# A three-helix minibinder against an Hsp20/alpha crystallin family protein

A tyrosine stands on the exposed strands of this Hsp20/alpha crystallin family protein, offering a ring to pack against and a hydroxyl for hydrogen bonding. Nearby lies a helix rich in phenylalanine. A 74-residue minibinder is modelled against both surfaces.

Target sequence: MSYDDFFREFDHVFSGMSGPRRFGGFVPNADAYVTDDGATLIVEVELAGVQPEHIRVAVEGRRLYIAGKREPTIKARRGTLLLKEIGHGEFAKEILLPAPIEEGEVSAVYRDGILTISLPIARDRELAPIIHTELRMTIRRMPV

Starting binder: QRKPSLTEAYFAYVEMQRRFTRAIREERAADPGSRKLRLLEEMLARSRRGGRQASAEQYTRATAIQERFLRALQ

The two are predicted to dock like this:
């Protein structure tokens, strides 16, 4: 198999099945900004009704990955669906950040349906190899 | 024959990108002009373009192709 065959096969995985039916979930809205001192990026993600333990976050270089699930309300309540505009099910989002992140110092807080991710911008450490680190963090539920 | 959740499949796909990033760094240090380096960079670029709003099955298939690709480069 030639390497061009790998590239063609890979591209084909994503091509013929676009659309909401194939994805089955939703993409949450988010804002991103930098703090006044220029040291930290803040990402706020709209995730009302999500259990914090169902949220997973990872950082790789300048890329922030957010995934998880939001359970449908109607499954927990008896009734007939008359209008559906709120996204439920699994979600995933990728955000390209303007700067590389100090991965060991990333934190997140969930409050009032907003996931707030704090991403300290990496200092100039490009002389040392970057070791792969899977981000593991405890997402805190704040009192309302 | 358990199928992975979207979250599991997505983060396996993200972890594969990290494997490519490490392989690129190592190959660039060893032989910056190599065809292997160009092939690794090309697959990583495709992975970063292709993975938005995909299904768990799509992420799993893509990850499997990339695993075979890495084995073929050895």
């Amino acid at each position: 198999m030639s390497y061009d065959d790998f590239f063609r096969e890979f591209d084909h995985v994503f091509s013929g099945m676009s659309g909401p039916r194939r994805f089955g979930g939703f993409v949450p809205n988010a804002d991103a900004y930098v703090t006044d001192d220029g040291a930290t990026l803040i990402v706020e993600v709209e995730l009302a009704g999500v259990q914090p333990e169902h949220i997973r976050v990872a950082v790789e270089g300048r890329r922030l990955y957010i995934a998880g699930k939001r359970e449908p309300t109607i499954k927990a309540r008896r009734g007939t669906l008359l209008l559906k505009e709120i996204g439920h099910g699994e979600f995933a989002k990728e955000i390209l950040l303007p700067a590389p992140i100090e991965e060991g110092e990333v934190s997140a807080v969930y409050r009032d349906g907003i996931l707030t991710i704090s991403l300290p911008i990496a200092r100039d450490r490009e002389l040392a190899p970057i070791i792969h680190t899977e981000l593991r963090m405890t997402i805190r539920r704040m009192p309302v | 024959q358990r199928k992975p959740s979207l979250t599991e499949a997505y983060f396996a796909y993200v972890e594969m990108q990290r494997r490519f990033t490490r392989a690129i760094r190592e190959e660039r240090a060893a032989d910056p002009g190599s065809r292997k380096l160009r092939l690794l960079e090309e697959m990583l670029a495709r992975s970063r373009r292709g993975g938005r709003q995909a299904s768990a099955e799509q992420y799993t298939r893509a990850t499997a192709i990339q695993e075979r690709f890495l084995r073929a480069l050895q």

Every structure and binding outcome here is a computer model's prediction, not a measurement.

The tyrosine is target Y65. The binder's first helix lies across it and the neighbouring A67 and A92, while the second and third helices meet target Y3, F6, F7, F10 and F14. Each variant is compared with the parent sequence, meaning the best design so far. All substitutions are in the binder.

## The strand face and adjoining loop

R35→E with Q53→N is predicted to be harmless, ranking about level with the parent sequence. R35, in the second helix, only grazes target Y3, and the glutamate finds no steady partner. Loop residue 53 moves from target V27 to R21, and binder R18 leaves target H132. These peripheral contacts seem to tolerate some rearrangement, and neither substitution is kept.

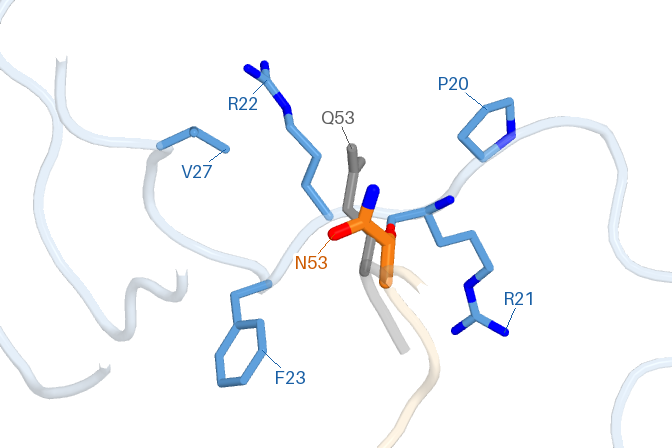
Q53→N near target R21 and V27, with the old side chain in gray, the new one in orange and target residues in blue. Throughout, dashed lines are the polar contacts of just the one model drawn; the text follows the consensus of the predictions, so the two can differ.

Y10→F, in the first helix, ranks far higher and enters the parent sequence. Both rings pack against target Y65, A67 and A92, so the contacts alone do not explain the gain. The only chemical difference is a hydroxyl, which may be costly to bury on this largely nonpolar patch.

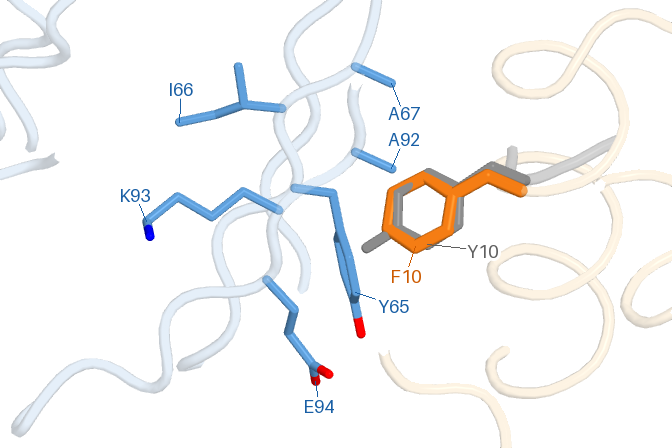
Y10→F beside target Y65, A67 and A92.

## The target's aromatic helix

Shortening an acid in the second helix, E42→D, is predicted to make little difference. Aspartate touches target F7 as glutamate does, suggesting that the extra length matters little. The parent sequence retains E42.

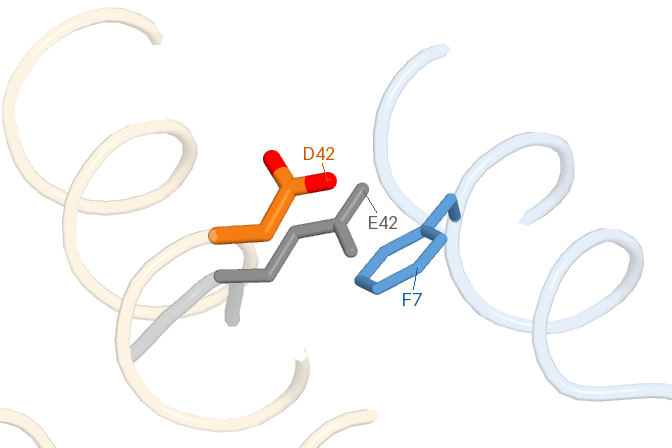
E42→D beside target F7.

The pair M43→A and R52→T ranks lower. In the second helix, M43 reaches target F6, F7 and F10, whereas alanine just brushes F7. Loop residue 52 goes from skimming target E94 to packing against A92, K93 and E94, and binder T21 gains a hydrogen bond to target E60. These additions may fail to repay the lost hydrophobic packing, though neither substitution is tested alone.

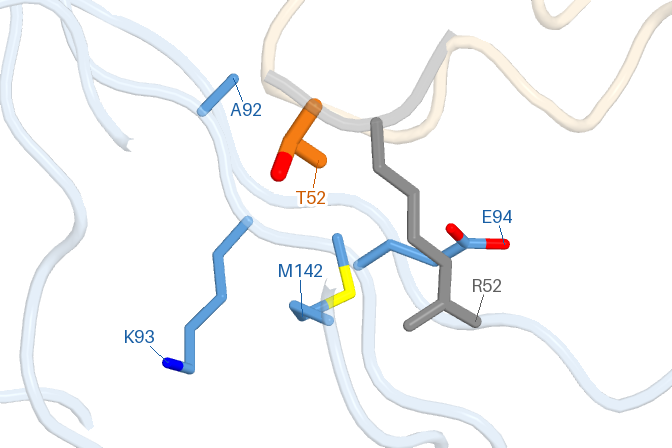
R52→T near target A92, K93 and E94.

M43→L together with L73→E is predicted to be very harmful. Leucine keeps target F7 and F10 but misses F6. At the end of the third helix, glutamate replaces packing on target Y3 with a hydrogen bond, and the backbone bond from binder A72 to that tyrosine disappears. Binder F69 also leaves target F7. Despite some new contacts nearby, the fit around the aromatic rings appears to loosen.

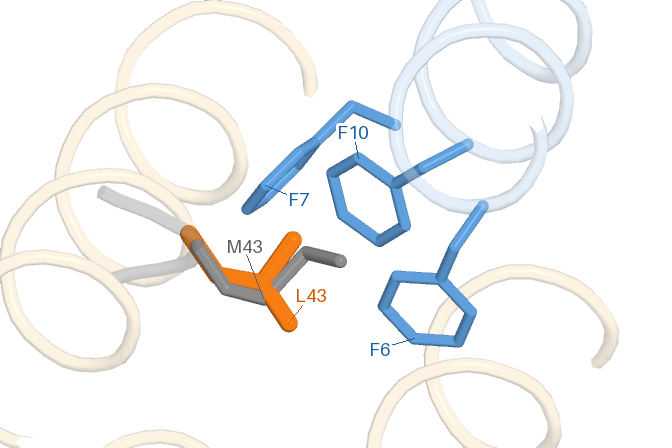
M43→L among target F6, F7 and F10.

## Across the strands and the helix

A variant combining F10→D, R18→A, R52→K and A72→N ranks far lower, and the model cannot place it with confidence. In the parent sequence, binder F10 covers target Y65, A67 and A92, R18 rests on target E60, R52 skims target E94, and A72 meets target Y3 and F6. A carboxylate on the nonpolar strand patch is a plausible cause, but there are no reliable new contacts to test that idea.

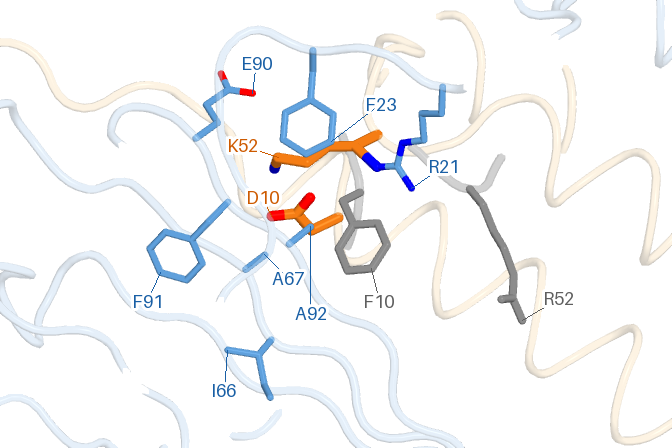
F10→D and R52→K, with target A67, F91 and A92 among the residues drawn.

Together, R18→N, L39→K, R46→Q and A62→M are predicted to be harmful. Residue 18 still touches target E60. In the second helix, lysine at 39 keeps target Y3 but loses F7, and glutamine at 46 gives up the salt bridge to target D11 while bonding to the backbone of F7. In the third helix, methionine adds target V13 to alanine's contacts with F10 and F14. Binder Y13, A54 and Q58 all lose target F14, so crowding may accompany the loss of charge pairing.

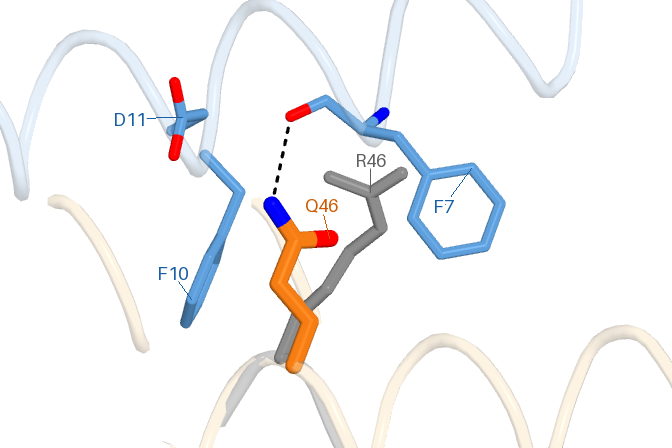
R46→Q beside target F7, F10 and D11.

With L6→V and Y13→D, both in the first helix, the design ranks lower. L6 packs on target E90, F91 and A92 and makes a backbone hydrogen bond to E90; the shorter valine keeps only the E90 packing. Binder Y13 lies against target F10 and F14, whereas aspartate holds no steady contact. The pose shifts, perhaps because this helix has less hold on both surfaces.

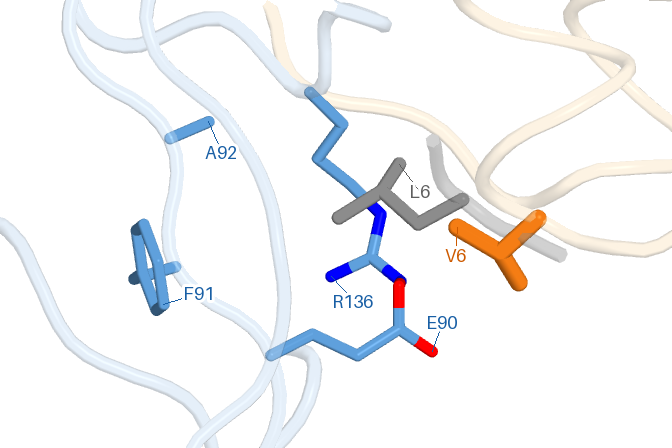
L6→V beside target E90, F91 and A92.

The prediction for F10→R with L39→I is strongly harmful. Arginine still touches target Y65 and forms a salt bridge with E94, but abandons A67 and A92. Isoleucine retains target Y3 without F7. The binder shifts, with L6 leaving target E90 and T7 leaving target R56. The new salt bridge seems a poor exchange for a ring covering the nonpolar patch, although both substitutions may contribute.

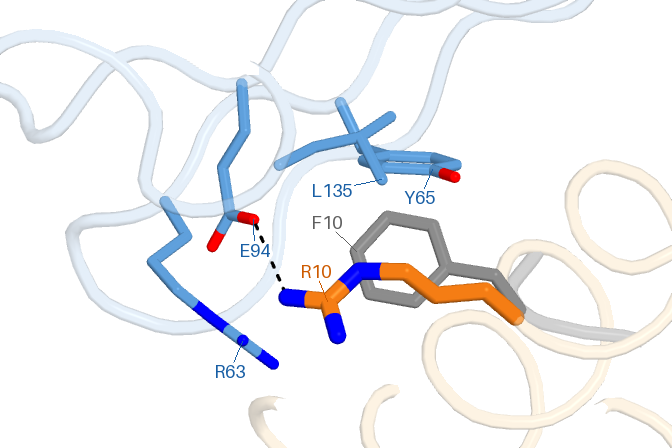
F10→R near target Y65 and E94, with the old binder laid onto the new pose.

## Around target F10 and F14

A62→F and Q66→I, a turn apart in the third helix, rank lower as a pair. Isoleucine packs on target F10 as glutamine does. Phenylalanine touches target F10, V13 and F14, but binder Y13, A54 and Q58 lose target F14, just as with methionine at 62. A large side chain here may displace its neighbours from that ring.

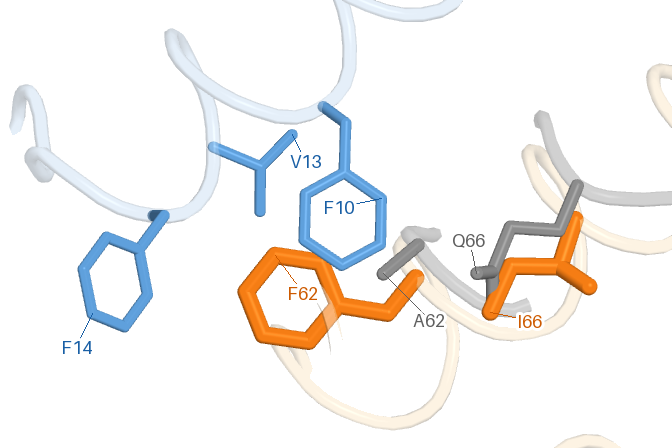
A62→F and Q66→I facing target F10, V13 and F14.

On its own, Y13→P is predicted to be very harmful. The tyrosine packs on target F10 and F14, while the proline variant has no dependable docking arrangement. Proline removes the aromatic ring and lacks the backbone NH needed within a helix, so it probably disturbs both the packing and the first helix itself.

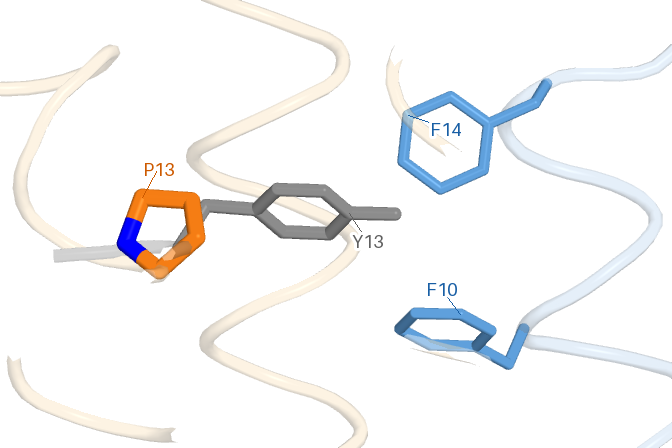
Y13→P near target F10 and F14.

T21→A combined with G50→M ranks below the parent sequence. Position 21, in the first helix, goes from no steady contact to a faint touch on target E60. In the second helix, G50 only brushes target F14, while methionine packs on F10, D11 and F14. Binder M43 meanwhile loses target F6, suggesting that the added bulk upsets an existing fit.

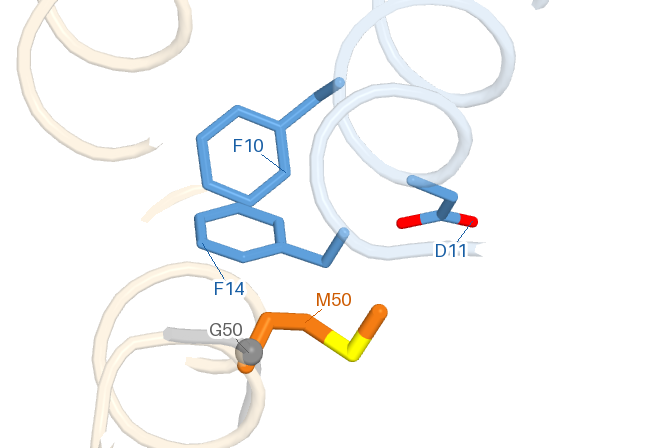
G50→M beside target F10, D11 and F14.

## Target Y65 and the polar rim

Q17→I with G51→Y ranks far lower. In the first helix, Q17 hydrogen-bonds to target Y65; isoleucine cannot, and only grazes Y65 and E60. At the end of the second helix, G51 lies lightly against target F14, whereas tyrosine packs on target E94. Binder T7 and T21 gain hydrogen bonds, but the missing bond to Y65, the replacement of a flexible glycine, or both may outweigh them.

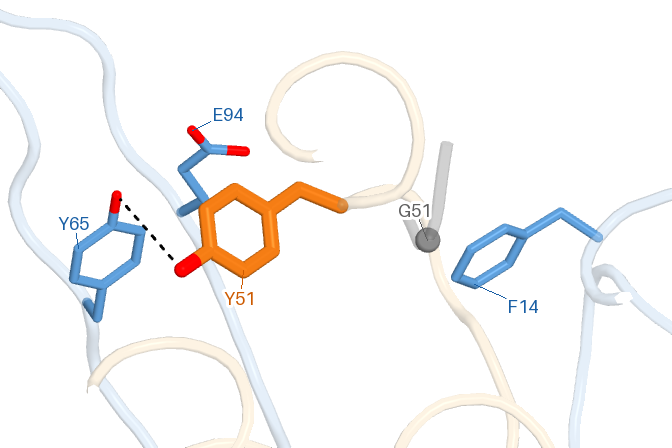
G51→Y with target F14, Y65 and E94.

V14→I with Q17→R is predicted to be helpful, and both join the parent sequence. Isoleucine packs on target Y65 like valine, with a little more nonpolar surface. Arginine preserves the hydrogen bond to Y65 and adds a salt bridge to target E94, despite approaching the positively charged R63. Unlike arginine at position 10, it reaches E94 with the binder's F10 still in place. The gain cannot be assigned to either substitution alone.

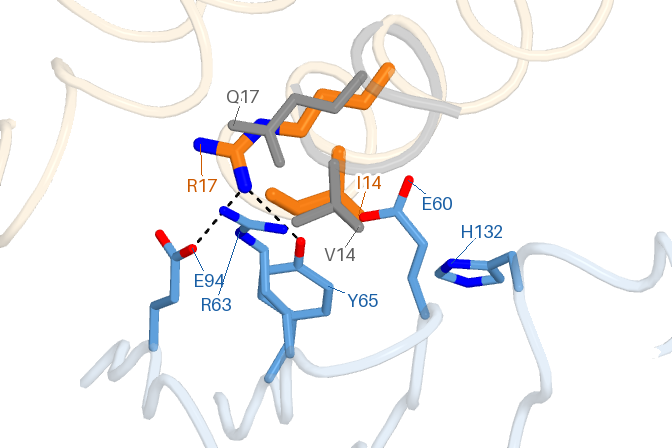
Q17→R and V14→I near target R63, Y65 and E94.

Further along the first helix, R25→A is predicted to be harmless, with no clear gain. Arginine touches target P129 and alanine has no steady partner, so this outlying contact appears dispensable. The parent sequence is unchanged.

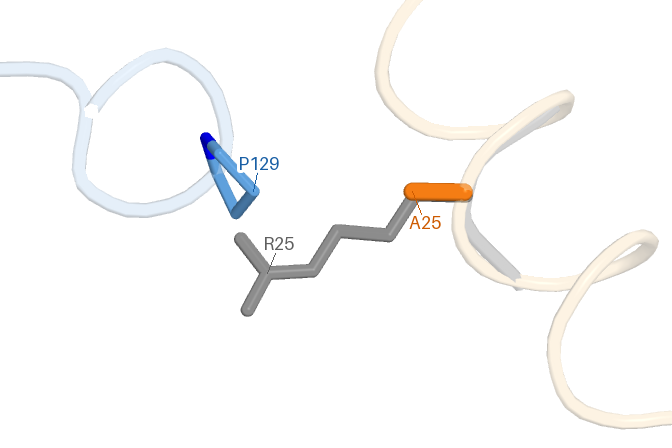
R25→A near target P129.

## The binder's second and third helices

G51→F paired with A62→I is predicted to be highly harmful. Like tyrosine, phenylalanine at 51 packs on target E94 in place of glycine's light touch on F14. Isoleucine at 62 adds target V13 to F10 and F14, but binder Y13 loses both of those rings and binder Q58 loses target F14. Crowding is again a reasonable inference.

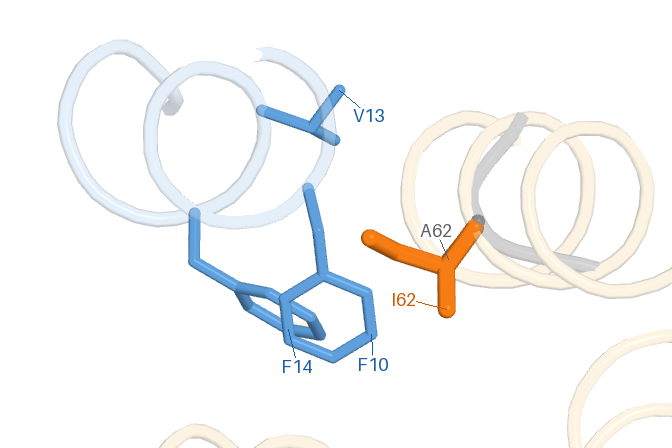
A62→I against target F10, V13 and F14.

The combination K3→R, R25→A, S47→A and A62→G ranks higher, and all four substitutions pass into the parent sequence. Neither residue at position 3 holds the target, and position 25 gives up target P129, a change that is neutral alone. Alanine at 47 brushes target F10 as serine does. Glycine at 62 eases alanine's packing to a light touch on target F10, V13 and F14, while binder R18 gains a salt bridge to target E60. Extra room for the target helix would fit the results with larger residues at 62, but no variant isolates that effect.

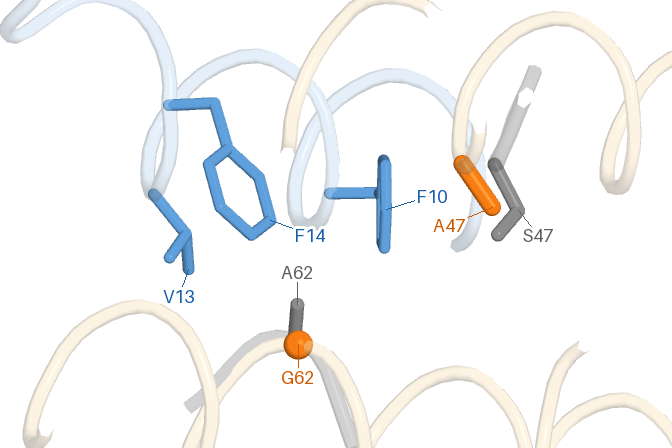
A62→G and S47→A near target F10, V13 and F14.

## From target E90 to the flanking loops

A variant carrying L6→H, L39→F, M43→R and A47→E ranks far lower. Histidine keeps only the packing on target E90, and phenylalanine at 39 holds neither target Y3 nor F7. Arginine at 43 forms a salt bridge with target D11 but loses F6 and F10. Glutamate at 47 packs on target F10, close to the like charge of D11. The pose shifts and binder R17 loses its bond to target Y65, so the damage probably spans both surfaces.

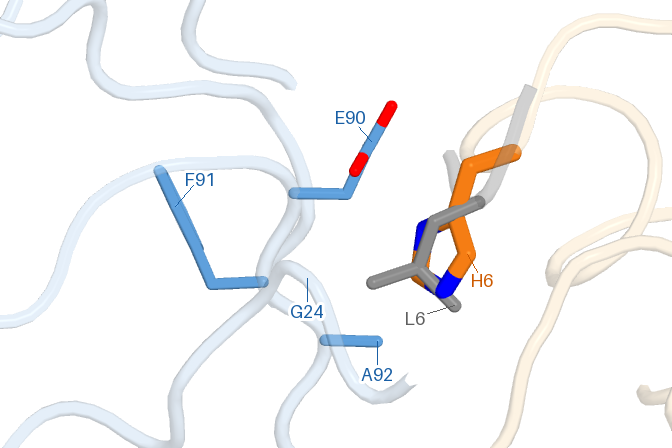
L6→H near target E90, F91 and A92.

T21→N, A29→K, G51→A and Q53→D are together predicted to be very harmful. Asparagine gains a hydrogen bond to target E60 and touches I130, while binder R18 loses its salt bridge to E60. Position 29 stays clear of the target. Alanine at 51 packs more fully on target F14, and residue 53 moves from target V27 to G19. These modest changes do not readily explain so large a drop, though glycine at 51 may permit a turn that other residues resist.

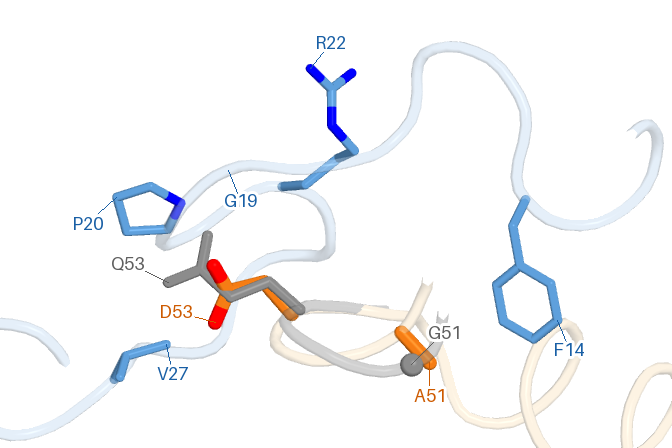
Q53→D and G51→A near target F14, G19 and V27.

## What the target asks of a binder

The best design carries K3→R, Y10→F, V14→I, Q17→R, R25→A, S47→A and A62→G. It ranks far higher than the starting binder, and its interface is predicted with confidence.

Final binder: QRRPSLTEAFFAYIEMRRRFTRAIAEERAADPGSRKLRLLEEMLARARRGGRQASAEQYTRGTAIQERFLRALQ

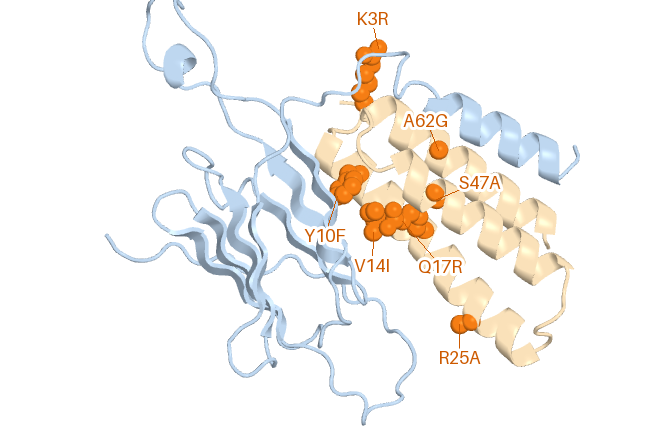
The final complex, with the target in pale blue, the binder in pale orange and the side chains that differ from the start as orange spheres.

On the strands, the predictions favor nonpolar cover for target Y65, A67 and A92. Phenylalanine at binder position 10 has the clearest support, with F11 and I14 packing alongside and L6 reaching target F91 and A92. Polar groups suit the rim, where binder R17 bonds to target Y65 and E94, and binder R18 pairs with target E60.

Against the target's aromatic helix, the predictions favor keeping binder Y13, L39, M43, F69 and L73, with R46 paired to target D11. Small residues appear to suit binder positions 47, 50, 51 and 62, although that evidence comes from combined substitutions. Binder positions 25, 35 and 42 tolerate the changes tried.

The predictions argue against a hydroxyl or a charge at binder position 10, proline within the first helix, and added bulk beside target F10 and F14. A new contact seems worth little here when it displaces the packing already made around the target's aromatic rings.